Client: Which surface of the target does the binder cover?

Consultant: A mostly helical patch of a Bacillota phosphoenolpyruvate--glycerone phosphotransferase, with neighboring loops. All structures and binding effects here are inferred by computation, not observed.

Client: The target sequence is: MVGIVIVSHSNKISEGVVDMCREMAGKEQKIISAGGLDDYSLGTDAVKIANAIENADSGDGVLVFADLGSAILSTEMAIDILKDSSKDIRVEIADAPIVEGAIAGSIEAYIGGNLESCLTKAEEVKIFSKLNK

The starting binder is: MTEYERRRDALLARARREAEALMEEYGVSDESVLRILDRTLDRLRDFLERNPDVDPEQVVRDGLGDFESLVRLAQ

Folding the sequences together gives this model.
């Protein structure tokens, strides 16, 4: 099963997205919150993200979602950390809205989708306008 | 070269010096940590080039925070 990691500068945001994914897709999926520096500090921590990716992987890869573009930088550093530790985990970063993308990706993972199909489903949400423009 | 580009380049040069100072402070000299530093600085530059509307000081400060976490892990 493809693992999911949610990255945000706020652990409250990343934890909330995890809760929504479990409510809508399945409560027993590997969906890990990697937001914040610690419980009370805003920011990103590439070591925390690397640990989350490692813990989310079950051999089918990990799909990562981020709230801000700068969280992407932290995630890329986390991938470098894993590669330097000889951990060859397949990781994709979804270019998608964090909530809608994570829900779509989690549903695809829950029904047995591979990393490529999870990424595709997550990124497809970009074309849907919330205001029907 | 624009004023923005000069500011960006100066920030990245300072960030490298600060990162190397962090490594010295924690006694970290690993080649792998230096390689990650180089990649991180390259990604910061690329991100700032693609996103001229962001505050470059905040982006660089966040990147240094990530790097400090790595240095503390490696000590």
């Amino acid at each position: 099963m493809v693992g999911i990691v949610i990255v945000s500068h706020s652990n409250k945001i990343s934890e909330g997205v995890v809760d929504m994914c479990r409510e809508m897709a399945g409560k027993e999926q590997k969906i890990i919150s990697a937001g914040g520096l610690d419980d009370y500090s805003l920011g990103t921590d590439a070591v925390k993200i690397a640990n989350a990716i490692e813990n989310a992987d079950s051999g089918d890869g990990v799909l990562v979602f981020a709230d801000l573009g700068s969280a992407i930088l932290s995630t890329e550093m986390a991938i470098d950390i894993l590669k330097d530790s000889s951990k060859d985990i397949r990781v994709e970063i979804a270019d998608a809205p964090i909530v809608e993308g994570a829900i779509a990706g989690s549903i695809e993972a829950y029904i047995g989708g591979n990393l490529e199909s999870c990424l595709t489903k997550a990124e497809e949400v970009k074309i849907f306008s919330k205001l029907n423009k | 070269m624009t004023e923005y580009e000069r500011r960006r380049d100066a920030l990245l040069a300072r960030a490298r010096r600060e990162a190397e100072a962090l490594m010295e402070e924690y006694g970290v000299s690993d080649e792998s940590v230096l390689r990650i530093l180089d990649r991180t600085l390259d990604r910061l530059r690329d991100f700032l080039e693609r996103n001229p509307d962001v505050d470059p000081e905040q982006v660089v400060r966040d990147g240094l925070g990530d790097f400090e976490s790595l240095v503390r892990l490696a000590q």

How do they meet?

Consultant: Binder helices 2 and 3 lie across the target's hydrophobic L73, M77 and I81, which are flanked by acidic E76, D80 and D84. Each round mutates the incumbent, the best design so far, and is judged against it.

Client: What do R39H and D66E do?

Consultant: They are predicted to impair binding severely, and no reliable pose emerges. Binder R39 only grazes target D80, but D66, on helix 3, hydrogen-bonds to target S74 and the A46 backbone. A longer glutamate may not fit there, though either mutation could be responsible.

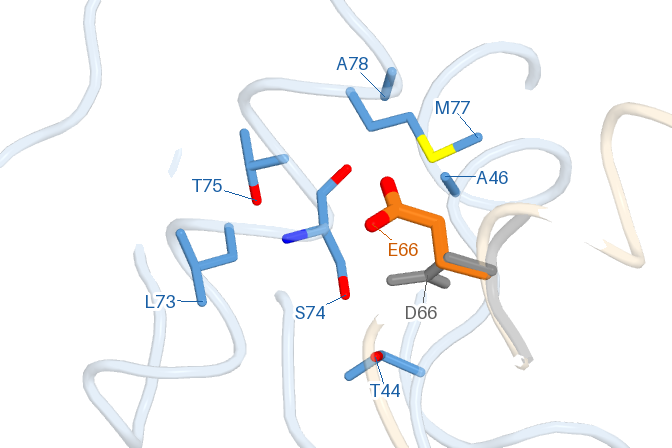
D66E near target A46, S74 and M77, with the variant laid onto the earlier pose; old side chains are gray, new ones orange and target residues blue. The close-ups each come from a single predicted structure, whose polar contacts are dashed; the discussion ignores those that don't recur across predictions.

Client: And I36N with D62H?

Consultant: Computed binding drops sharply, again without a trustworthy pose. Binder I36, on helix 2, rests against target M77, D80 and I81, whereas D62 only brushes target H9. Putting a polar amide on that largely hydrophobic patch is the likelier cost.

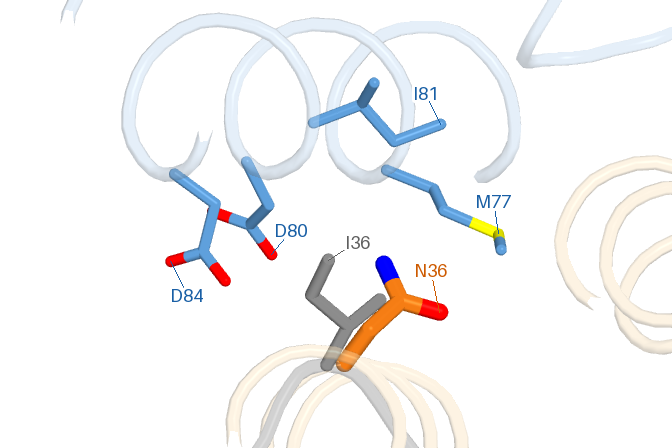
I36N beside target M77, D80, I81 and D84, with the variant laid onto the earlier pose.

Client: What about Y4R and L73A?

Consultant: The pair is predicted to stabilize the complex and becomes the incumbent. Binder position 4, on helix 1, makes no lasting target contact, and alanine at 73 gives up most of leucine's packing on target V47. Binder D66 also no longer sits close to the like-charged target D45, which may help, but the contacts don't clearly explain the gain.

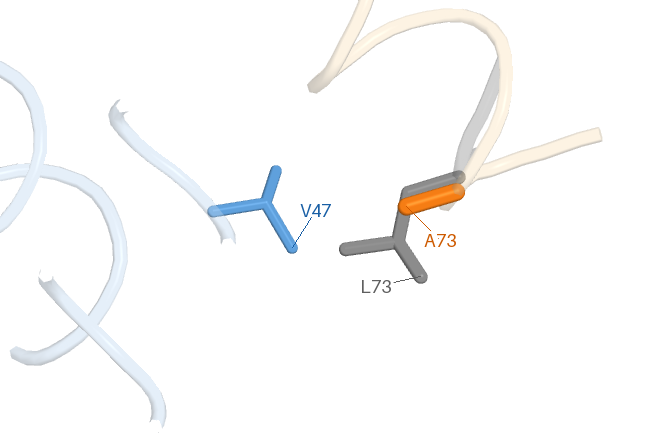
L73A next to target V47.

Client: How do F47Y and D66S fare?

Consultant: They are predicted to be harmless but no better, so the incumbent stays. On helix 2, tyrosine keeps phenylalanine's contacts with target G69 and L73, losing S70. Binder S66 still hydrogen-bonds to target S74 and the A46 backbone, suggesting that this site needs no charge.

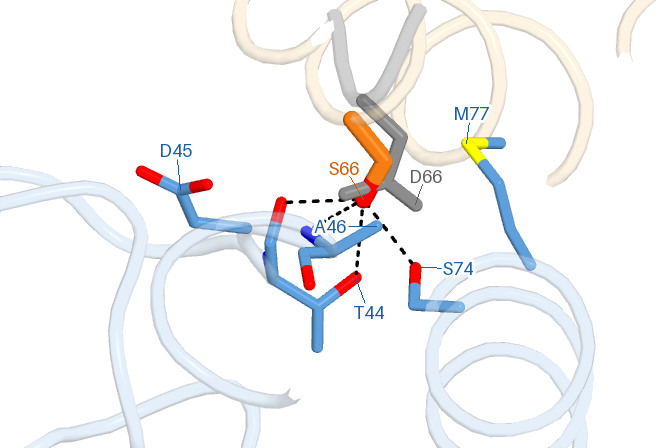
D66S among target T44, D45, A46, S74 and M77.

Client: What happens with R35G, R43Q, D66E and L70M?

Consultant: The modelled interaction gets much weaker, and the binder adopts a different pose. Binder R35 loses its salt bridge to target D84, and R43 its bridges to E76 and D80. Binder E66 now pairs with target K130, and M70 meets target I13 and I98. Removing both arginines plausibly releases the acidic edge.

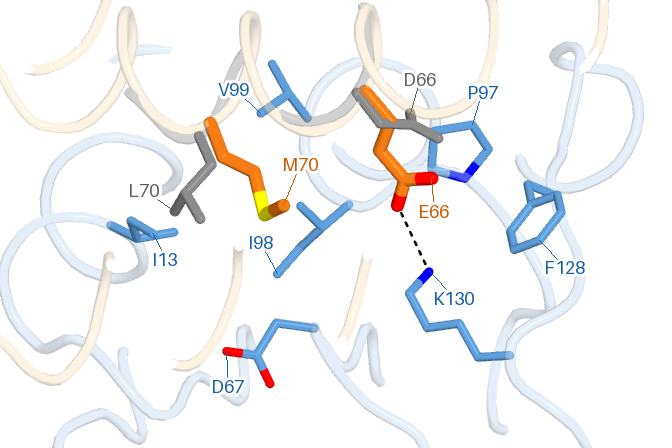
D66E and L70M near target I13, P97, I98 and K130, with the old binder laid onto the new pose.

Client: And I36L, R43H, D62Q and S69H?

Consultant: These are predicted to destabilize the complex greatly, leaving no dependable pose. They disturb binder I36's packing, R43's salt bridges, and the hydrogen bonds from D62 and S69 to target H9 and D45. Histidine, short and mostly neutral, is a poor stand-in for arginine, but blame can't be apportioned.

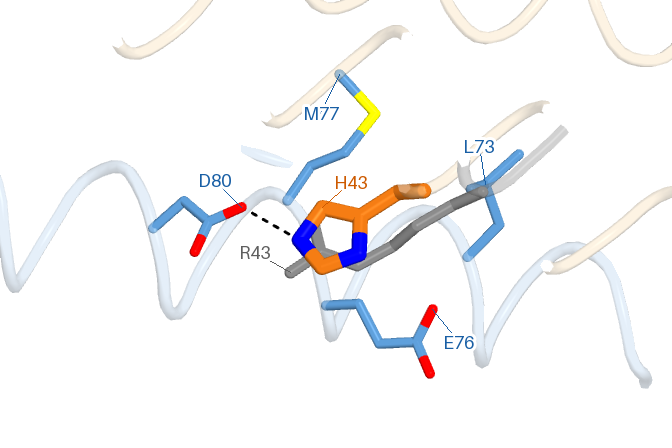
R43H near target L73, E76, M77 and D80.

Client: What about R35Y and A73F?

Consultant: Computed binding goes down. Binder F73 restores packing on target V47, but Y35 finds nothing to replace the salt bridge to target D84. The lost charge, the added bulk or both may matter.

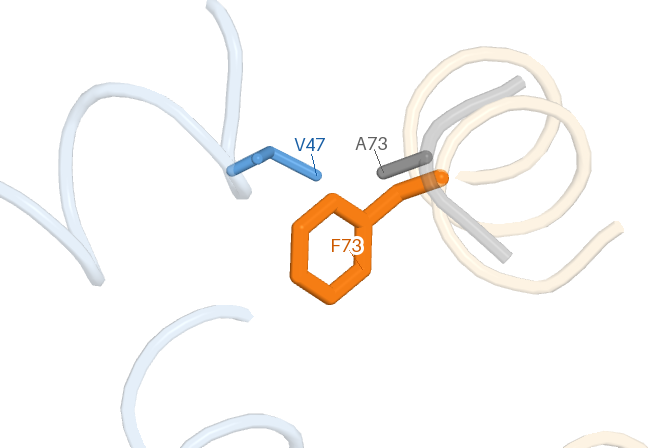
A73F next to target V47.

Client: And F47Y with L70Y?

Consultant: The modelled interaction is about unchanged, so neither is kept. Binder Y70, on helix 3, retains leucine's contacts with target M77 and I81 and adds V47, while Y47 sits as in round 4. There seems to be room for a ring at 70, without evident reward.

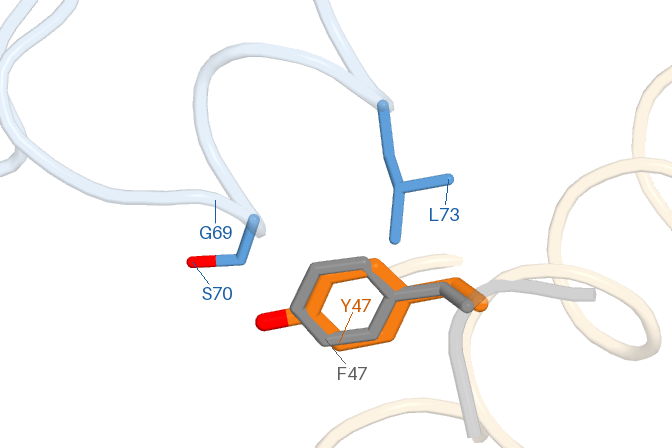
F47Y against target G69, S70 and L73.

Client: What comes of F47Y, E49S, G63I and D66S?

Consultant: Together they are predicted to improve binding, and all four enter the incumbent. Glycine at binder 63 offered no side chain; isoleucine there packs against target L73. Binder D62 gains a hydrogen bond to target S70, and T40 reaches target M77. Since F47Y with D66S was neutral in round 4, the new hydrophobic contact is a plausible cause, although E49S, which makes no steady target contact, can't be excluded.

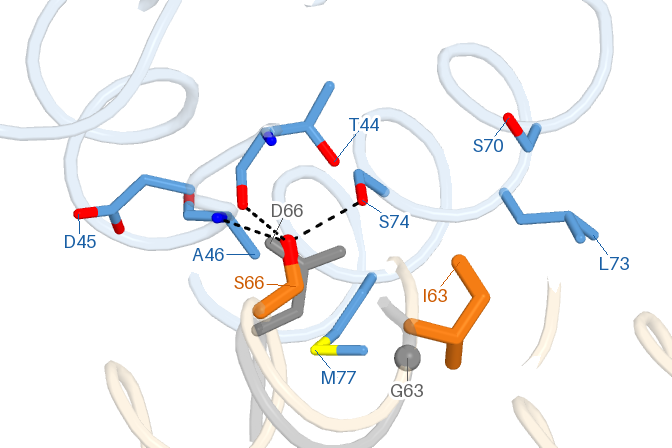
D66S and G63I near target A46, S70, L73, S74 and M77.

Client: How about I36R and D62E?

Consultant: They are predicted to be harmful. Binder E62 preserves the hydrogen bonds to target H9 and S70. Binder R36 forms a salt bridge with target D84, but R35 loses its own, and the packing on target D80 goes. The new arginine seems merely to take over its neighbor's partner.

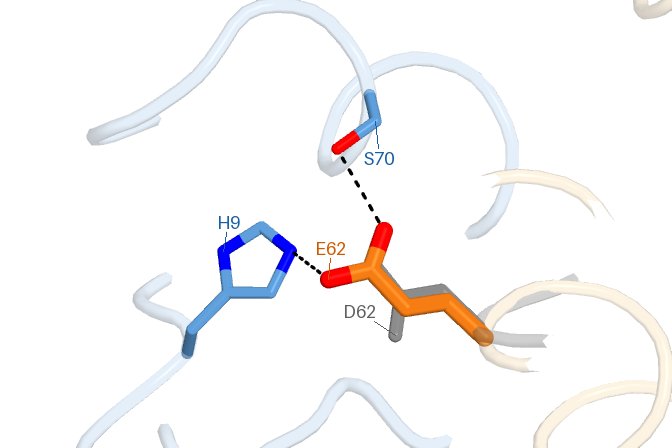
D62E beside target H9 and S70.

Client: And R35E with D62I?

Consultant: Computed binding holds about level, and the incumbent stands. Binder E35 drops the bridge to target D84, R39 loses its bridge to target D80, and I62 trades two hydrogen bonds for packing on target H9. Either those polar links are dispensable or the packing compensates, so lost charge may not explain round 7.

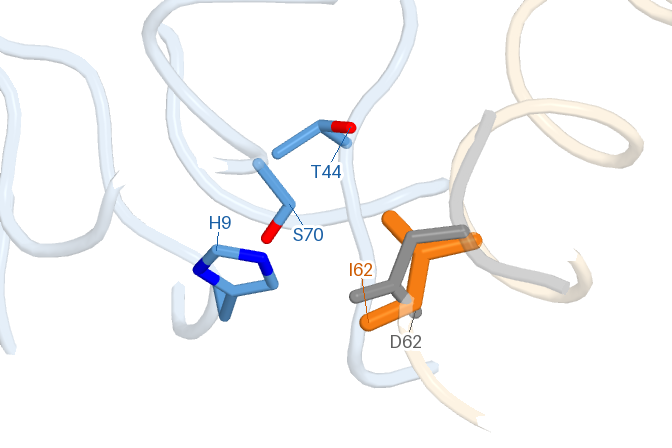
D62I near target H9, T44 and S70.

Client: What do I36Q, R43A, V59I and L70M do?

Consultant: The modelled interaction weakens drastically, with no credible pose. Binder V59 is marginal, and methionine keeps 70 hydrophobic. Suspicion falls more on the polar glutamine facing target I81 and on the alanine, which cannot pair with target E76 or D80.

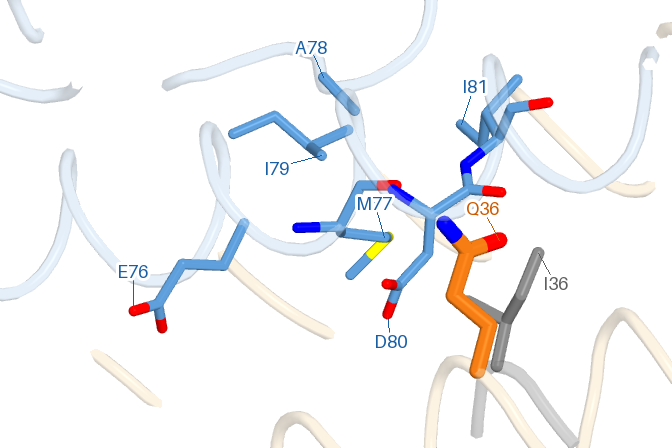
I36Q near target M77, D80 and I81, with the variant laid onto the earlier pose.

Client: And R43M, S66G, S69N and A73Q?

Consultant: This set is predicted to impair binding heavily. Binder M43 still lies against target E76 but forms no salt bridges, and G66 loses serine's hydrogen bonds. Binder N69 keeps the bond to target D45 and Q73 packs on target V47, so the lost polar anchors look more costly.

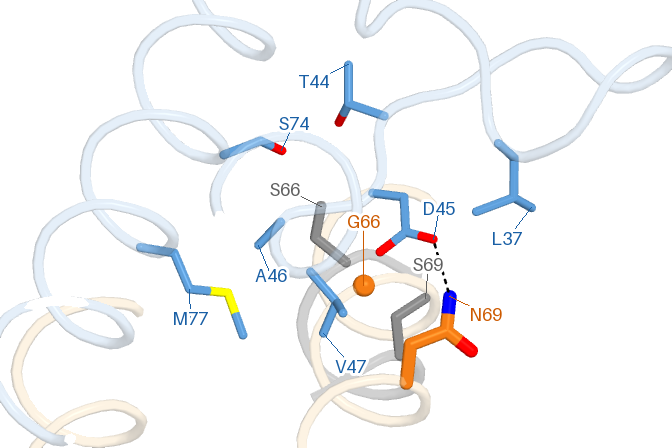
S66G and S69N near target D45, A46, V47 and S74.

Client: What about R43N, Y47L, I63N and S66I?

Consultant: Computed binding falls steeply, and the pose becomes uncertain. Binder 43 loses its charge, both side chains covering target L73 change character, and isoleucine at 66 has no hydroxyl to offer target S74. Any of these could contribute.

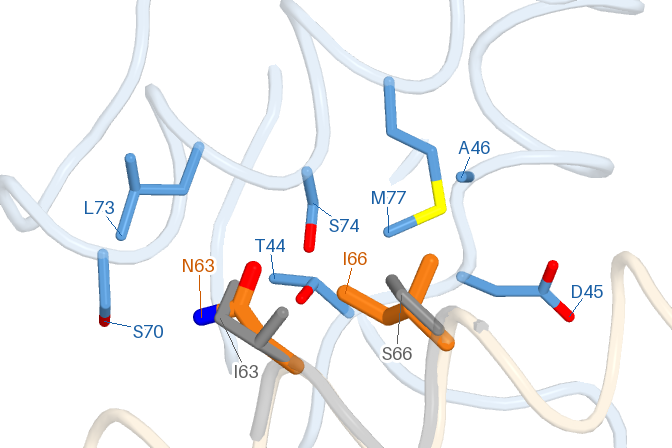
S66I and I63N near target A46, L73 and S74, with the variant laid onto the earlier pose.

Client: And R39E, I63V, S66N and L70I?

Consultant: They are predicted to destabilize the complex markedly. Binder E39 puts an acid where arginine paired with target D80, and the shorter V63 hardly reaches target L73. Binder N66 and I70 add contacts, yet D62 and S69 lose their hydrogen bonds, perhaps because the larger asparagine shifts helix 3.

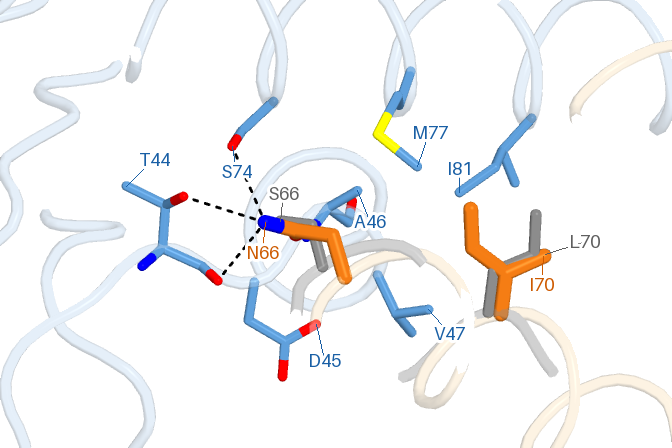
S66N and L70I near target T44, A46, S74, M77 and I81.

Client: How do T40V, R43Y, Y47H and F67Y fare?

Consultant: They are predicted to be very harmful. Binder V40 and Y67 still touch target M77, and H47 still covers target G69 and L73. The clearest change is binder Y43, which hydrogen-bonds to target D80 but forms neither salt bridge, suggesting that charge matters there.

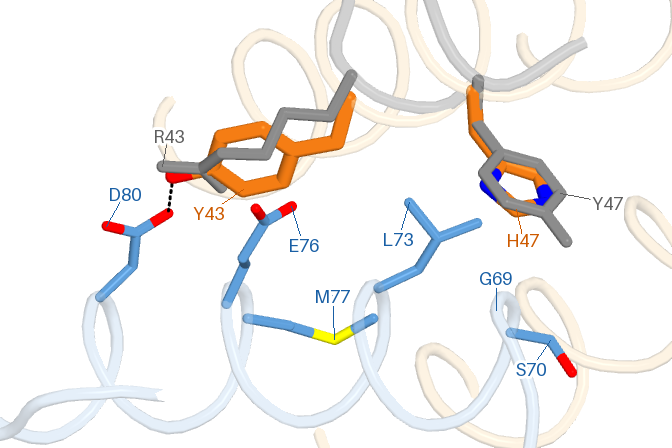
R43Y and Y47H near target G69, L73, E76 and D80.

Client: And I36H with R43K?

Consultant: The modelled interaction gets far weaker. Binder K43 bridges to target D80 but no longer to E76; arginine's broader head may be needed to span both. Binder H36 keeps its packing and hydrogen-bonds to target D84, whose salt bridge passes from binder R35 to R39. The two mutations' effects can't be separated.

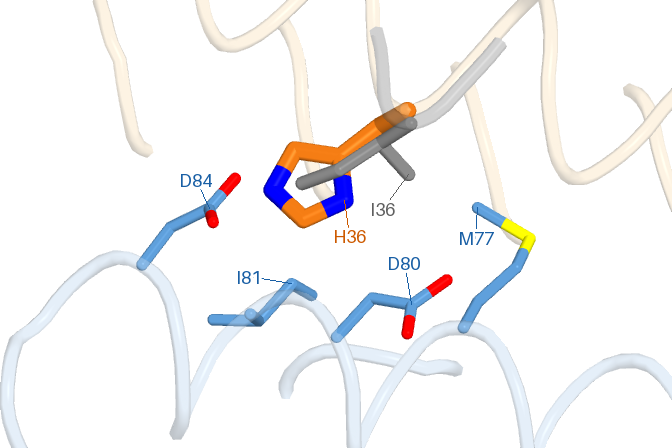
I36H beside target M77, D80, I81 and D84.

Client: Which design is best overall?

Consultant: The round 9 design, carrying Y4R, F47Y, E49S, G63I, D66S and L73A. Its computed binding is far above the start's, with a confidently predicted interface. Its sequence is: MTERERRRDALLARARREAEALMEEYGVSDESVLRILDRTLDRLRDYLSRNPDVDPEQVVRDILGSFESLVRAAQ

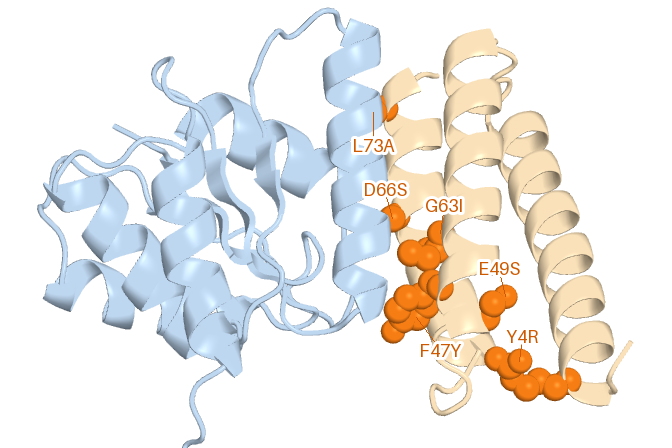
The whole final complex, target pale blue and binder pale orange, with side chains that differ from the start as orange spheres.

Client: So what does this target want from a binder?

Consultant: The predictions favor hydrophobic cover for target L73, M77 and I81, supplied by binder I36, I63, F67, L70 and an aromatic at 47. They favor arginine at binder 43, spanning target E76 and D80, and a small hydrogen-bonding residue at 66, serine or aspartate, facing target S74 and the A46 backbone. Binder R39 and S69 add links to target D80 and D45, while 35 and 62 look more flexible and alanine suffices at 73.

They argue against replacing R43 or I36, and against glycine or larger side chains at 66. Every such variant has lower computed binding, though each carries other mutations too, so these rules remain inferences.